Variants of an antibody Fv against ribosomal protein bL21

The surface covered by this Fv was a patch of beta strands and adjoining loops, where exposed leucines lay among lysines and other polar residues. It belonged to large ribosomal subunit protein bL21 from an unclassified Elusimicrobiota bacterium.

Target sequence: MYAIVLIGNKQYKVSEGESILVDKLLKNDGEELVIESVLMINKESESIIGNPSIKNAKVIAEVTTQTKGPKVISFKRRRKKGYKKTRGHRTELTELKIKKIQVE

Starting Fv: VH: QVQLVQSGAEVKKPGASVKVSCKGSGYTFKDSFIHWVRQAPGQRLEWIGEINPRRGKAYYNQKFKGRVTLTVDISASTAYMELSSLRSEDTAVYYCARDASELSSGGLLDVWGQGTLVTVSS VL: DVVMTQSPLSLPVTPGEPASISCRSSQSGFEENQLLTVNWYLQKPGQSPQLLIYGSLFRASGVPDRFSGSGSGTDFTLKISRVEAEDVGVYYCMQDWDGFYTFGQGTKVEIK

A model of the two together, with the target as the first chain:
Amino acid sequence: MYAIVLIGNKQYKVSEGESILVDKLLKNDGEELVIESVLMINKESESIIGNPSIKNAKVIAEVTTQTKGPKVISFKRRRKKGYKKTRGHRTELTELKIKKIQVE
Amino acid sequence: QVQLVQSGAEVKKPGASVKVSCKGSGYTFKDSFIHWVRQAPGQRLEWIGEINPRRGKAYYNQKFKGRVTLTVDISASTAYMELSSLRSEDTAVYYCARDASELSSGGLLDVWGQGTLVTVSS
Amino acid sequence: DVVMTQSPLSLPVTPGEPASISCRSSQSGFEENQLLTVNWYLQKPGQSPQLLIYGSLFRASGVPDRFSGSGSGTDFTLKISRVEAEDVGVYYCMQDWDGFYTFGQGTKVEIK
């Protein structure tokens, strides 16, 4: 089971128990985030698709760490991205632990 | 209602500085990033930077790095943009805008100030 | 640098007819688990910009449902199902890449 969610200006594919990196948030470590912009939930037997979001769906996440964008950690990003270092700046990121994907 | 009200038009000489204010009302000022965007006559919108009002932390378009300073006064619910070493190409309308992303920088600029015309002429 | 390219740059329309504006990002997709989105703004004559669409798909509060957004990857579209006289102005797409916000050139929609 996974969901597609909007956080800030990006869509993320998330699964329960997964940690993801998102653009900086104002939340402190340990704070809970309730994500209500849930675009899709894919279950093994069915998919629920929003128009554009699923009514009464939410994803519960916890802020685990504040960090800066990796230099060249991801091999796939490195093949596509020559831009991360040309600006002389590192993107601030927030790590989220996905606790629960729920509908109603 | 949510509003952003900016300071009035400015006329400056090259080499001077300008400081534009942006006062927010109708929402909790510290809970939203404030962005600054300019538009030169006949040109597209151009992002200048943004500021996290809780921490006073600013983030800048590289083009303006070293010339722009973003600050906030939370007690006055006011953000400021100061642009120094003005040039004629800095003539533009300067906007502030609230980011509606839940305490994040998502670029959901749902409320804009009325704009402040800054004219730089010799 | 990210470049946002809009097409067309000028769009004369007849009231009641549909309109479609495209926006292309020079930046291809991100990591496998995330996708870039665009926001759409309308700047009516003499006014500040107003948010129409965010996250490529969502209408902002108070925006009529004749406006819709679509697209993914590098290609995004704003559609107006039936243009009204109040819809004239310049439409901008905008994208955030690595903490930098870039607007397209604008598409001027006007009644012909």
């Amino acid at each position: 089971m996974y969901a597609i969610v909007l956080i800030g200006n990006k869509q993320y594919k998330v699964s329960e128990g997964e940690s993801i990196l998102v653009d900086k948030l104002l939340k402190n470590d340990g704070e809970e985030l309730v994500i209500e912009s849930v675009l899709m939930i894919n279950k093994e037997s069915e998919s629920i698709i929003g128009n554009p979001s699923i009514k009464n769906a939410k994803v519960i996440a916890e802020v685990t760490t504040q960090t800066k964008g990796p230099k060249v950690i991801s091999f796939k990003r490195r093949r596509k991205k020559g831009y991360k270092k040309t600006r002389g700046h590192r993107t601030e990121l927030t790590e989220l632990k996905i606790k629960k994907i729920q509908v109603e | 209602q949510v509003q952003l009200v900016q300071s009035g038009a400015e006329v400056k000489k090259p080499g001077a500085s300008v400081k534009v204010s942006c006062k927010g009302s109708g929402y909790t000022f510290k809970d939203s990033f404030i962005h600054w965007v300019r538009q030169a006559p006949g040109q597209r919108l151009e992002w200048i930077g943004e500021i996290n009002p809780r921490r006073g932390k600013a983030y800048y378009n590289q083009k303006f790095k070293g010339r722009v300073t973003l600050t906030v006064d939370i007690s006055a619910s006011t953000a400021y943009m100061e642009l120094s070493s003005l040039r004629s190409e800095d003539t533009a309308v300067y906007y502030c805008a609230r980011d509606a992303s839940e305490l994040s920088s998502g670029g959901l600029l749902d409320v804009w100030g009325q704009g402040t015309l800054v004219t730089v002429s010799s | 640098d990210v470049v946002m390219t809009q097409s067309p740059l000028s769009l004369p329309v007849t009231p009641g007819e549909p309109a479609s504006i495209s926006c292309r990002s020079s930046q291809s997709g991100f990591e496998e688990n995330q996708l870039l989105t665009v926001n759409w703004y309308l700047q009516k004559p003499g006014q500040s910009p107003q948010l129409l669409i965010y996250g490529s798909l969502f209408r902002a509060s108070g925006v009529p449902d004749r406006f819709s957004g679509s697209g993914s990857g590098t290609d995004f579209t704003l559609k107006i199902s039936r243009v009204e006289a109040e819809d004239v102005g310049v439409y901008y797409c905008m994208q955030d890449w690595d903490g930098f916000y870039t607007f397209g050139q604008g598409t001027k929609v006007e009644i012909k």

All structures and outcomes here were computed from predicted interfaces, and none was measured. Numbering is sequential along each chain, with binder residues marked VH or VL.

The first mutant, VL Gly29Asp, changed a CDR-L1 glycine that made no consistent contact with the target. With it engineered in, the Fv was predicted to be an essentially unchanged partner, and the starting design remained the parent. The aspartate found nothing to hold either, and a backbone hydrogen bond from VL Asp98 to target Thr91 disappeared at no evident cost.

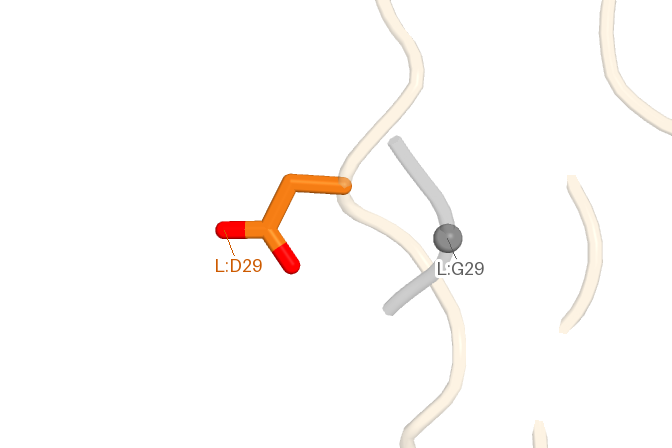
VL Gly29Asp, with no target residue near enough to draw; close-ups show the old side chain in gray, the new in orange and target residues in blue. The close-ups each come from a single predicted structure, whose polar contacts are dashed; the discussion ignores those that don't recur across predictions.

VL Tyr54Ala removed a framework ring that rested against target Leu6. This mutant was expected to bind worse, and it had no reliable placement on the target. The ring may have been needed to cover the leucine, but there were no trustworthy contacts to check.

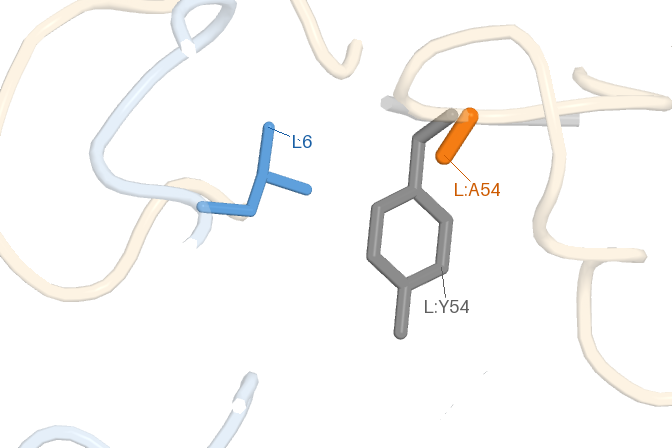
VL Tyr54Ala beside target Leu6.

VL Gly55Ser + Asp98Tyr changed a CDR-L2 glycine that grazed target Leu6 and Gln11, and a CDR-L3 aspartate hydrogen-bonded to target Thr91. The pair helped predicted binding, and this mutant became the parent. In a shifted pose, VL Ser55 hydrogen-bonded to target Asn9 and VL Tyr98 lay against target Arg87. VL Asp96 gained a salt bridge to target Lys10, while VH Tyr59 let go of target Glu92. Closer engagement around Asn9 may have helped, but neither change could be credited alone.

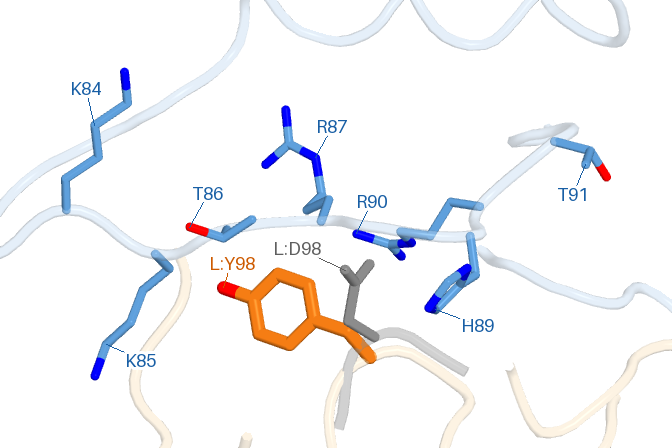
VL Asp98Tyr with target residues including Arg87, His89 and Thr91.

VH Arg54Lys changed a CDR-H2 arginine that lay against target Lys27 despite their like charges. The model made this a looser partner. The pose moved, and the lysine only brushed target Leu26. Since the charge was conserved, the broad guanidinium group probably offered packing that an amine could not.

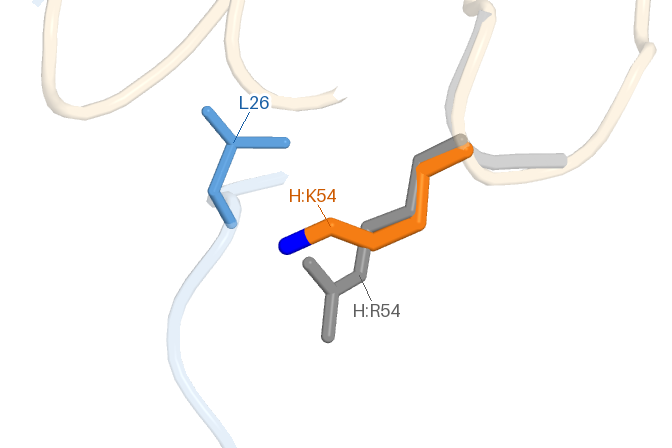
VH Arg54Lys near target Leu26, with the parent superposed on the mutant pose.

VH Leu108Asn replaced a CDR-H3 leucine in contact with target Asn9. With it in place, the Fv was expected to bind less well. The asparagine still reached Asn9 in a shifted pose, but gained no hydrogen bond, so the amide may have shed water without compensation.

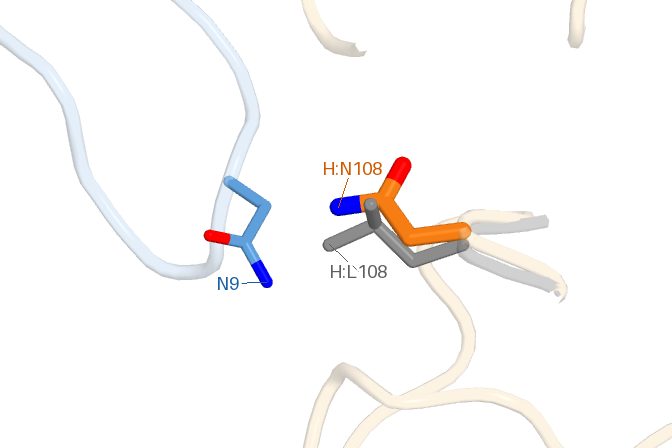
VH Leu108Asn and target Asn9, with the parent overlaid on the mutant pose.

VH Phe33Leu + Leu103Tyr altered CDR-H1 and CDR-H3 together. The phenylalanine had covered target Lys24 and Leu26, while the leucine had touched target Ile7 and Ile35 and paired its backbone with Leu26. Computed binding was about the same, so the parent stayed. The pose shifted, VH Leu33 made no lasting contact, and VH Tyr103 settled against target Gly8 and Leu25. A gain may have offset a loss, though neither change was tried alone.

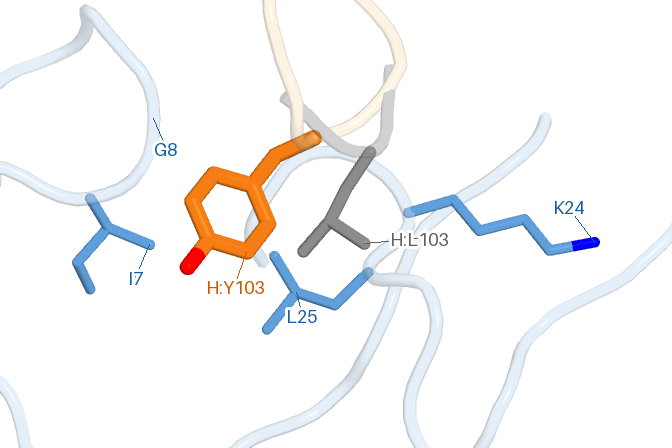
VH Leu103Tyr among target Ile7, Gly8, Lys24 and Leu25, with the parent superposed.

VH Ser101Asp put a charge on a CDR-H3 residue that sat against target Gly8. The prediction was for a looser complex. The Fv moved, leaving the aspartate only skimming target Gly8 and Asn9. A small neutral side chain probably fitted this close approach better than a strongly hydrated carboxylate.

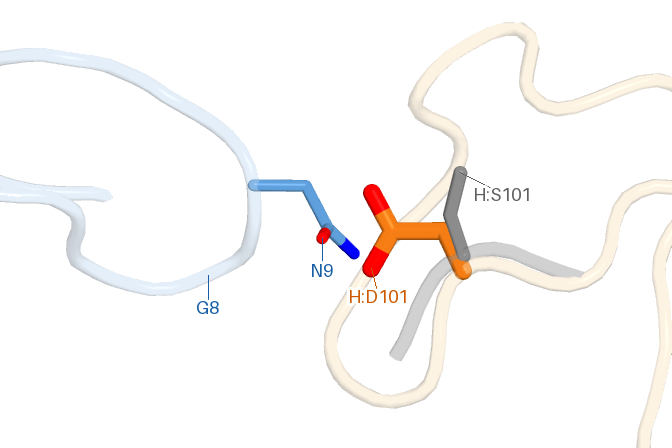
VH Ser101Asp by target Gly8 and Asn9, with the parent overlaid.

VL Ser28Thr added a methyl group to a CDR-L1 residue with no persistent target contact. This mutant was modelled as binding worse. The pose shifted, but the threonine was no more engaged than the serine, and the contacts did not explain the result.

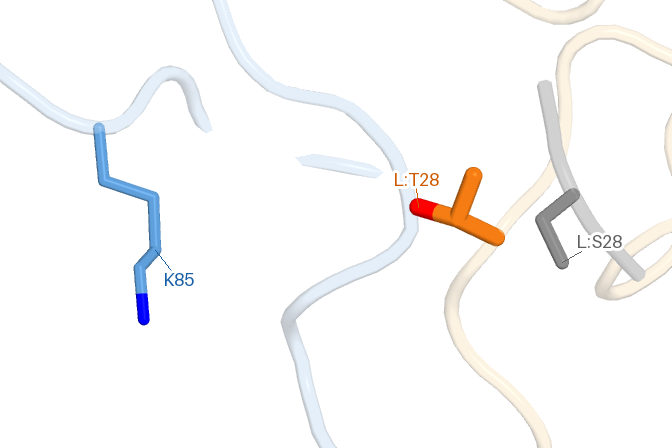
VL Ser28Thr with target Lys85.

VL Tyr98Glu exchanged the ring lying on target Arg87 for an acid. The change improved predicted binding and was carried forward. The glutamate lay against target Lys85, and across the interface VH Glu102 met target Ile35, VH Ser104 bonded to the backbone of target Asp23, and VH Arg55 bonded to target Asn28. An acid plausibly suited the basic stretch around Lys85, although it formed no salt bridge.

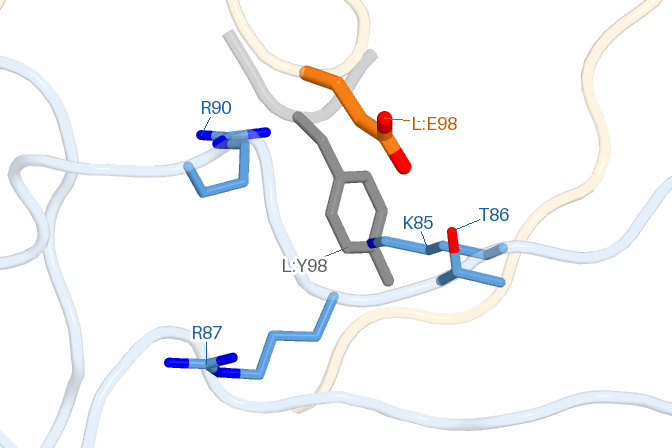
VL Tyr98Glu with target Lys85, Thr86, Arg87 and Arg90.

VL Gly99Glu changed the neighbouring glycine, whose backbone hydrogen-bonded to target Lys24. The result was a far looser partner in the prediction. The glutamate found no stable contact, the pose shifted, and VH Ser105 and VH Gly106 lost hold of target Lys24 and Asn9, respectively. The loop probably needed glycine's small size or backbone freedom.

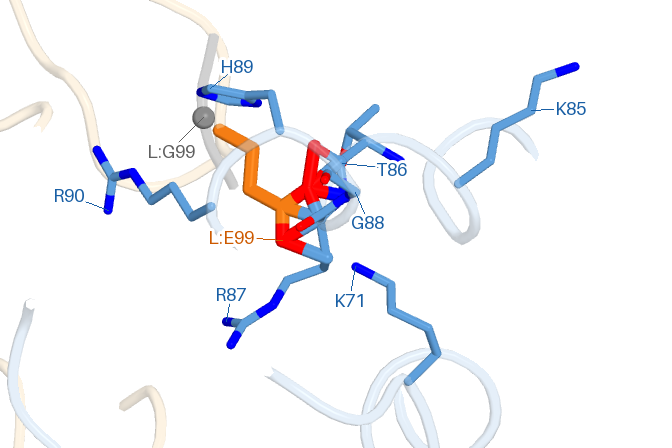
VL Gly99Glu with target Lys71 and Lys85 through Arg90, with the parent superposed.

VH Ser32Ile enlarged a CDR-H1 serine at the edge of target Leu26. With isoleucine there, expected binding was weaker. The new side chain did not engage the target, and the Fv moved, gaining CDR-L1 contacts with target Tyr12 and Lys13 but losing the bond from VH Asn52 to the target's Leu26 backbone. The extra bulk may have disturbed the seating of VH.

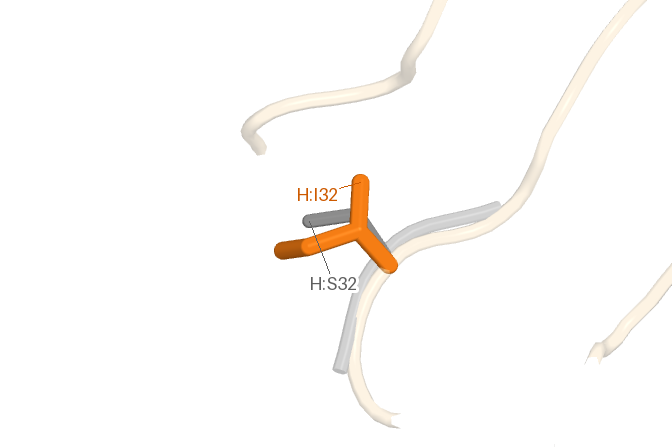
VH Ser32Ile with the parent overlaid and no target residue within drawing range.

VH Leu103Lys replaced the leucine that touched target Ile35 and shared a backbone hydrogen bond with target Leu26. This hurt computed binding. The lysine made only glancing contacts, VH Phe33 left target Lys24 and Leu26, and VH Glu50 paired with target Arg90 in the altered pose. A charged side chain seemed poorly suited to the nonpolar patch at Ile35.

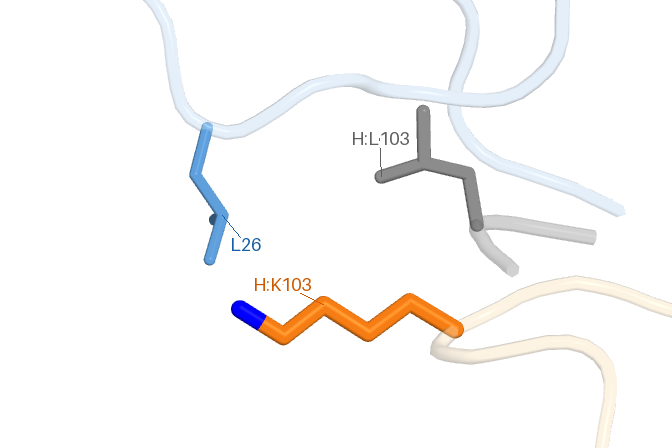
VH Leu103Lys near target Leu26, with the parent superposed.

VL Ser55Val replaced the serine hydrogen-bonded to target Asn9. The Fv came out as a tighter predicted partner and became the parent. Valine gave up those bonds and rested on target Leu6. Meanwhile VL Glu31 formed a salt bridge with target Lys10, VL Gln34 bonded to the backbone of target Gln11, and VL Asp96 bonded to Asn9. Covering the leucine was probably worth more than the serine's bonds, especially as Asn9 found another partner.

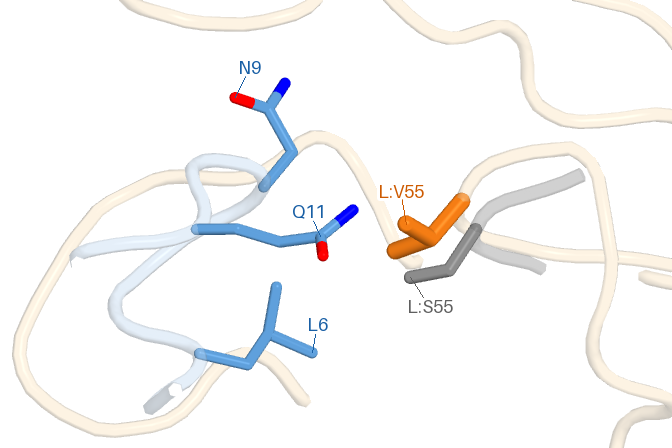
VL Ser55Val with target Leu6, Asn9 and Gln11.

VL Glu98Tyr put the ring back where the glutamate, in this parent, just grazed target His89. The mutant was expected to bind worse. Tyrosine made the same marginal contact, so direct packing did not explain the difference, but the result agreed with the earlier comparison and with a longer-range attraction to the basic stretch.

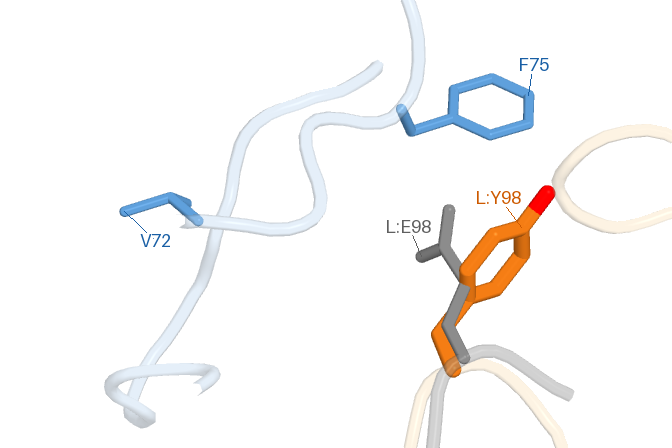
VL Glu98Tyr with target Val72 and Phe75.

VL Val55Gly removed the side chain resting on target Leu6. Predicted binding suffered greatly. Glycine scarcely reached the leucine, and the pose shifted, adding CDR-L1 backbone bonds to target Gln11 and Lys13 while VH lost contacts at target Gly8 and Lys27. This supported the idea that valine's nonpolar contact helped seat the whole Fv.

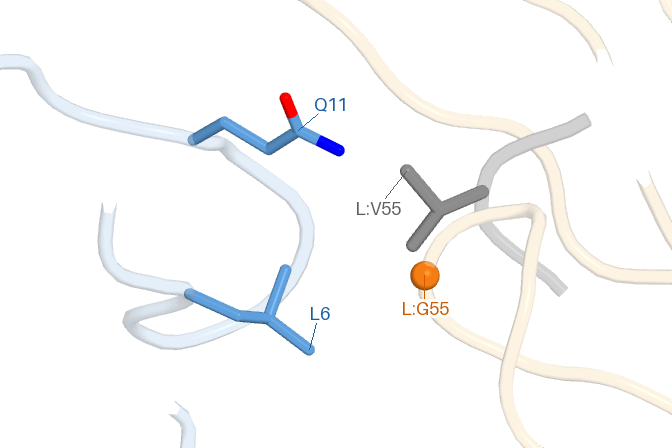
VL Val55Gly with target Leu6 and Gln11.

VH Ser105Arg changed a CDR-H3 serine that lay against target Lys24. The model made this a much looser partner and could not place it with confidence. A long cationic side chain beside that lysine probably brought both crowding and repulsion.

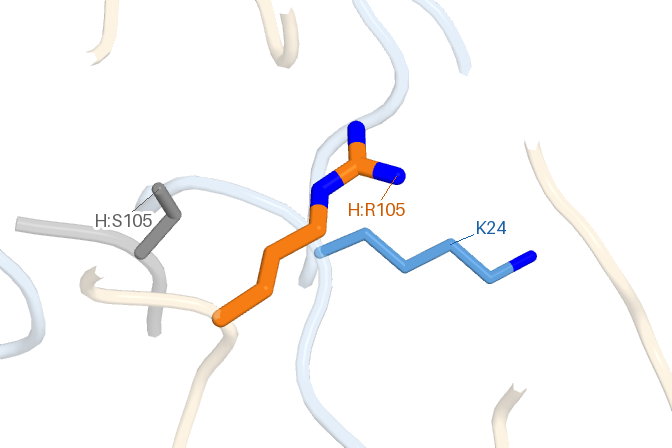
VH Ser105Arg with target Lys24.

The best design of the series carried VL Gly55Val + Asp98Glu relative to the start. Its predicted binding ranked far above that of the starting Fv, and its interface was modelled with moderate confidence.

Final Fv: VH: QVQLVQSGAEVKKPGASVKVSCKGSGYTFKDSFIHWVRQAPGQRLEWIGEINPRRGKAYYNQKFKGRVTLTVDISASTAYMELSSLRSEDTAVYYCARDASELSSGGLLDVWGQGTLVTVSS VL: DVVMTQSPLSLPVTPGEPASISCRSSQSGFEENQLLTVNWYLQKPGQSPQLLIYVSLFRASGVPDRFSGSGSGTDFTLKISRVEAEDVGVYYCMQDWEGFYTFGQGTKVEIK

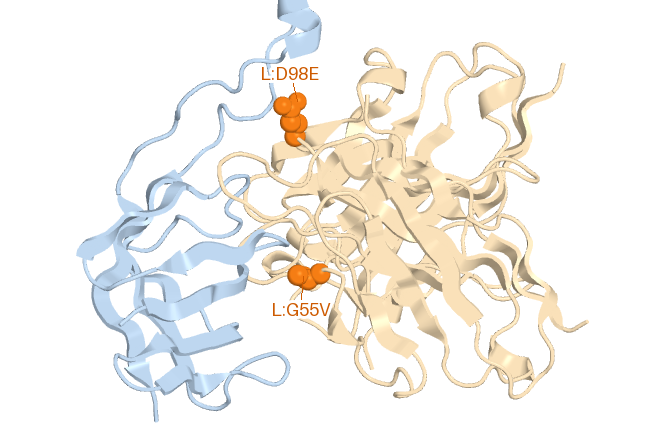
The final complex, with the target in pale blue, the Fv in pale orange and the side chains that differ from the start as orange spheres.

Taken together, the predictions favored a binder that covered the target's exposed aliphatic residues and hydrogen-bonded to the loops beside them. In VL, that meant valine at 55 on target Leu6, an acid at 31 for target Lys10, aspartate at 96 for target Asn9, and glycine at 99 offering its backbone to target Lys24. Tyrosine was preferred to alanine at VL 54 and glutamate to tyrosine at VL 98, although neither made a firm contact in the final complex.

In VH, Phe33, Glu50 and Arg54 supplied a ring, an acid and a broad packing surface for target Lys24, Leu26 and Lys27. VH Glu102 and Leu103 paired their backbones with target Gly8 and Leu26 while covering Ile35. The predictions favored small neutral residues at VH 101 and 105 and hydrophobic ones at VH 103 and 108. They argued against the charges tried in CDR-H3, a bulky residue at VH 32 or VL 99, and stripping away the side chains at VL 54 or 55.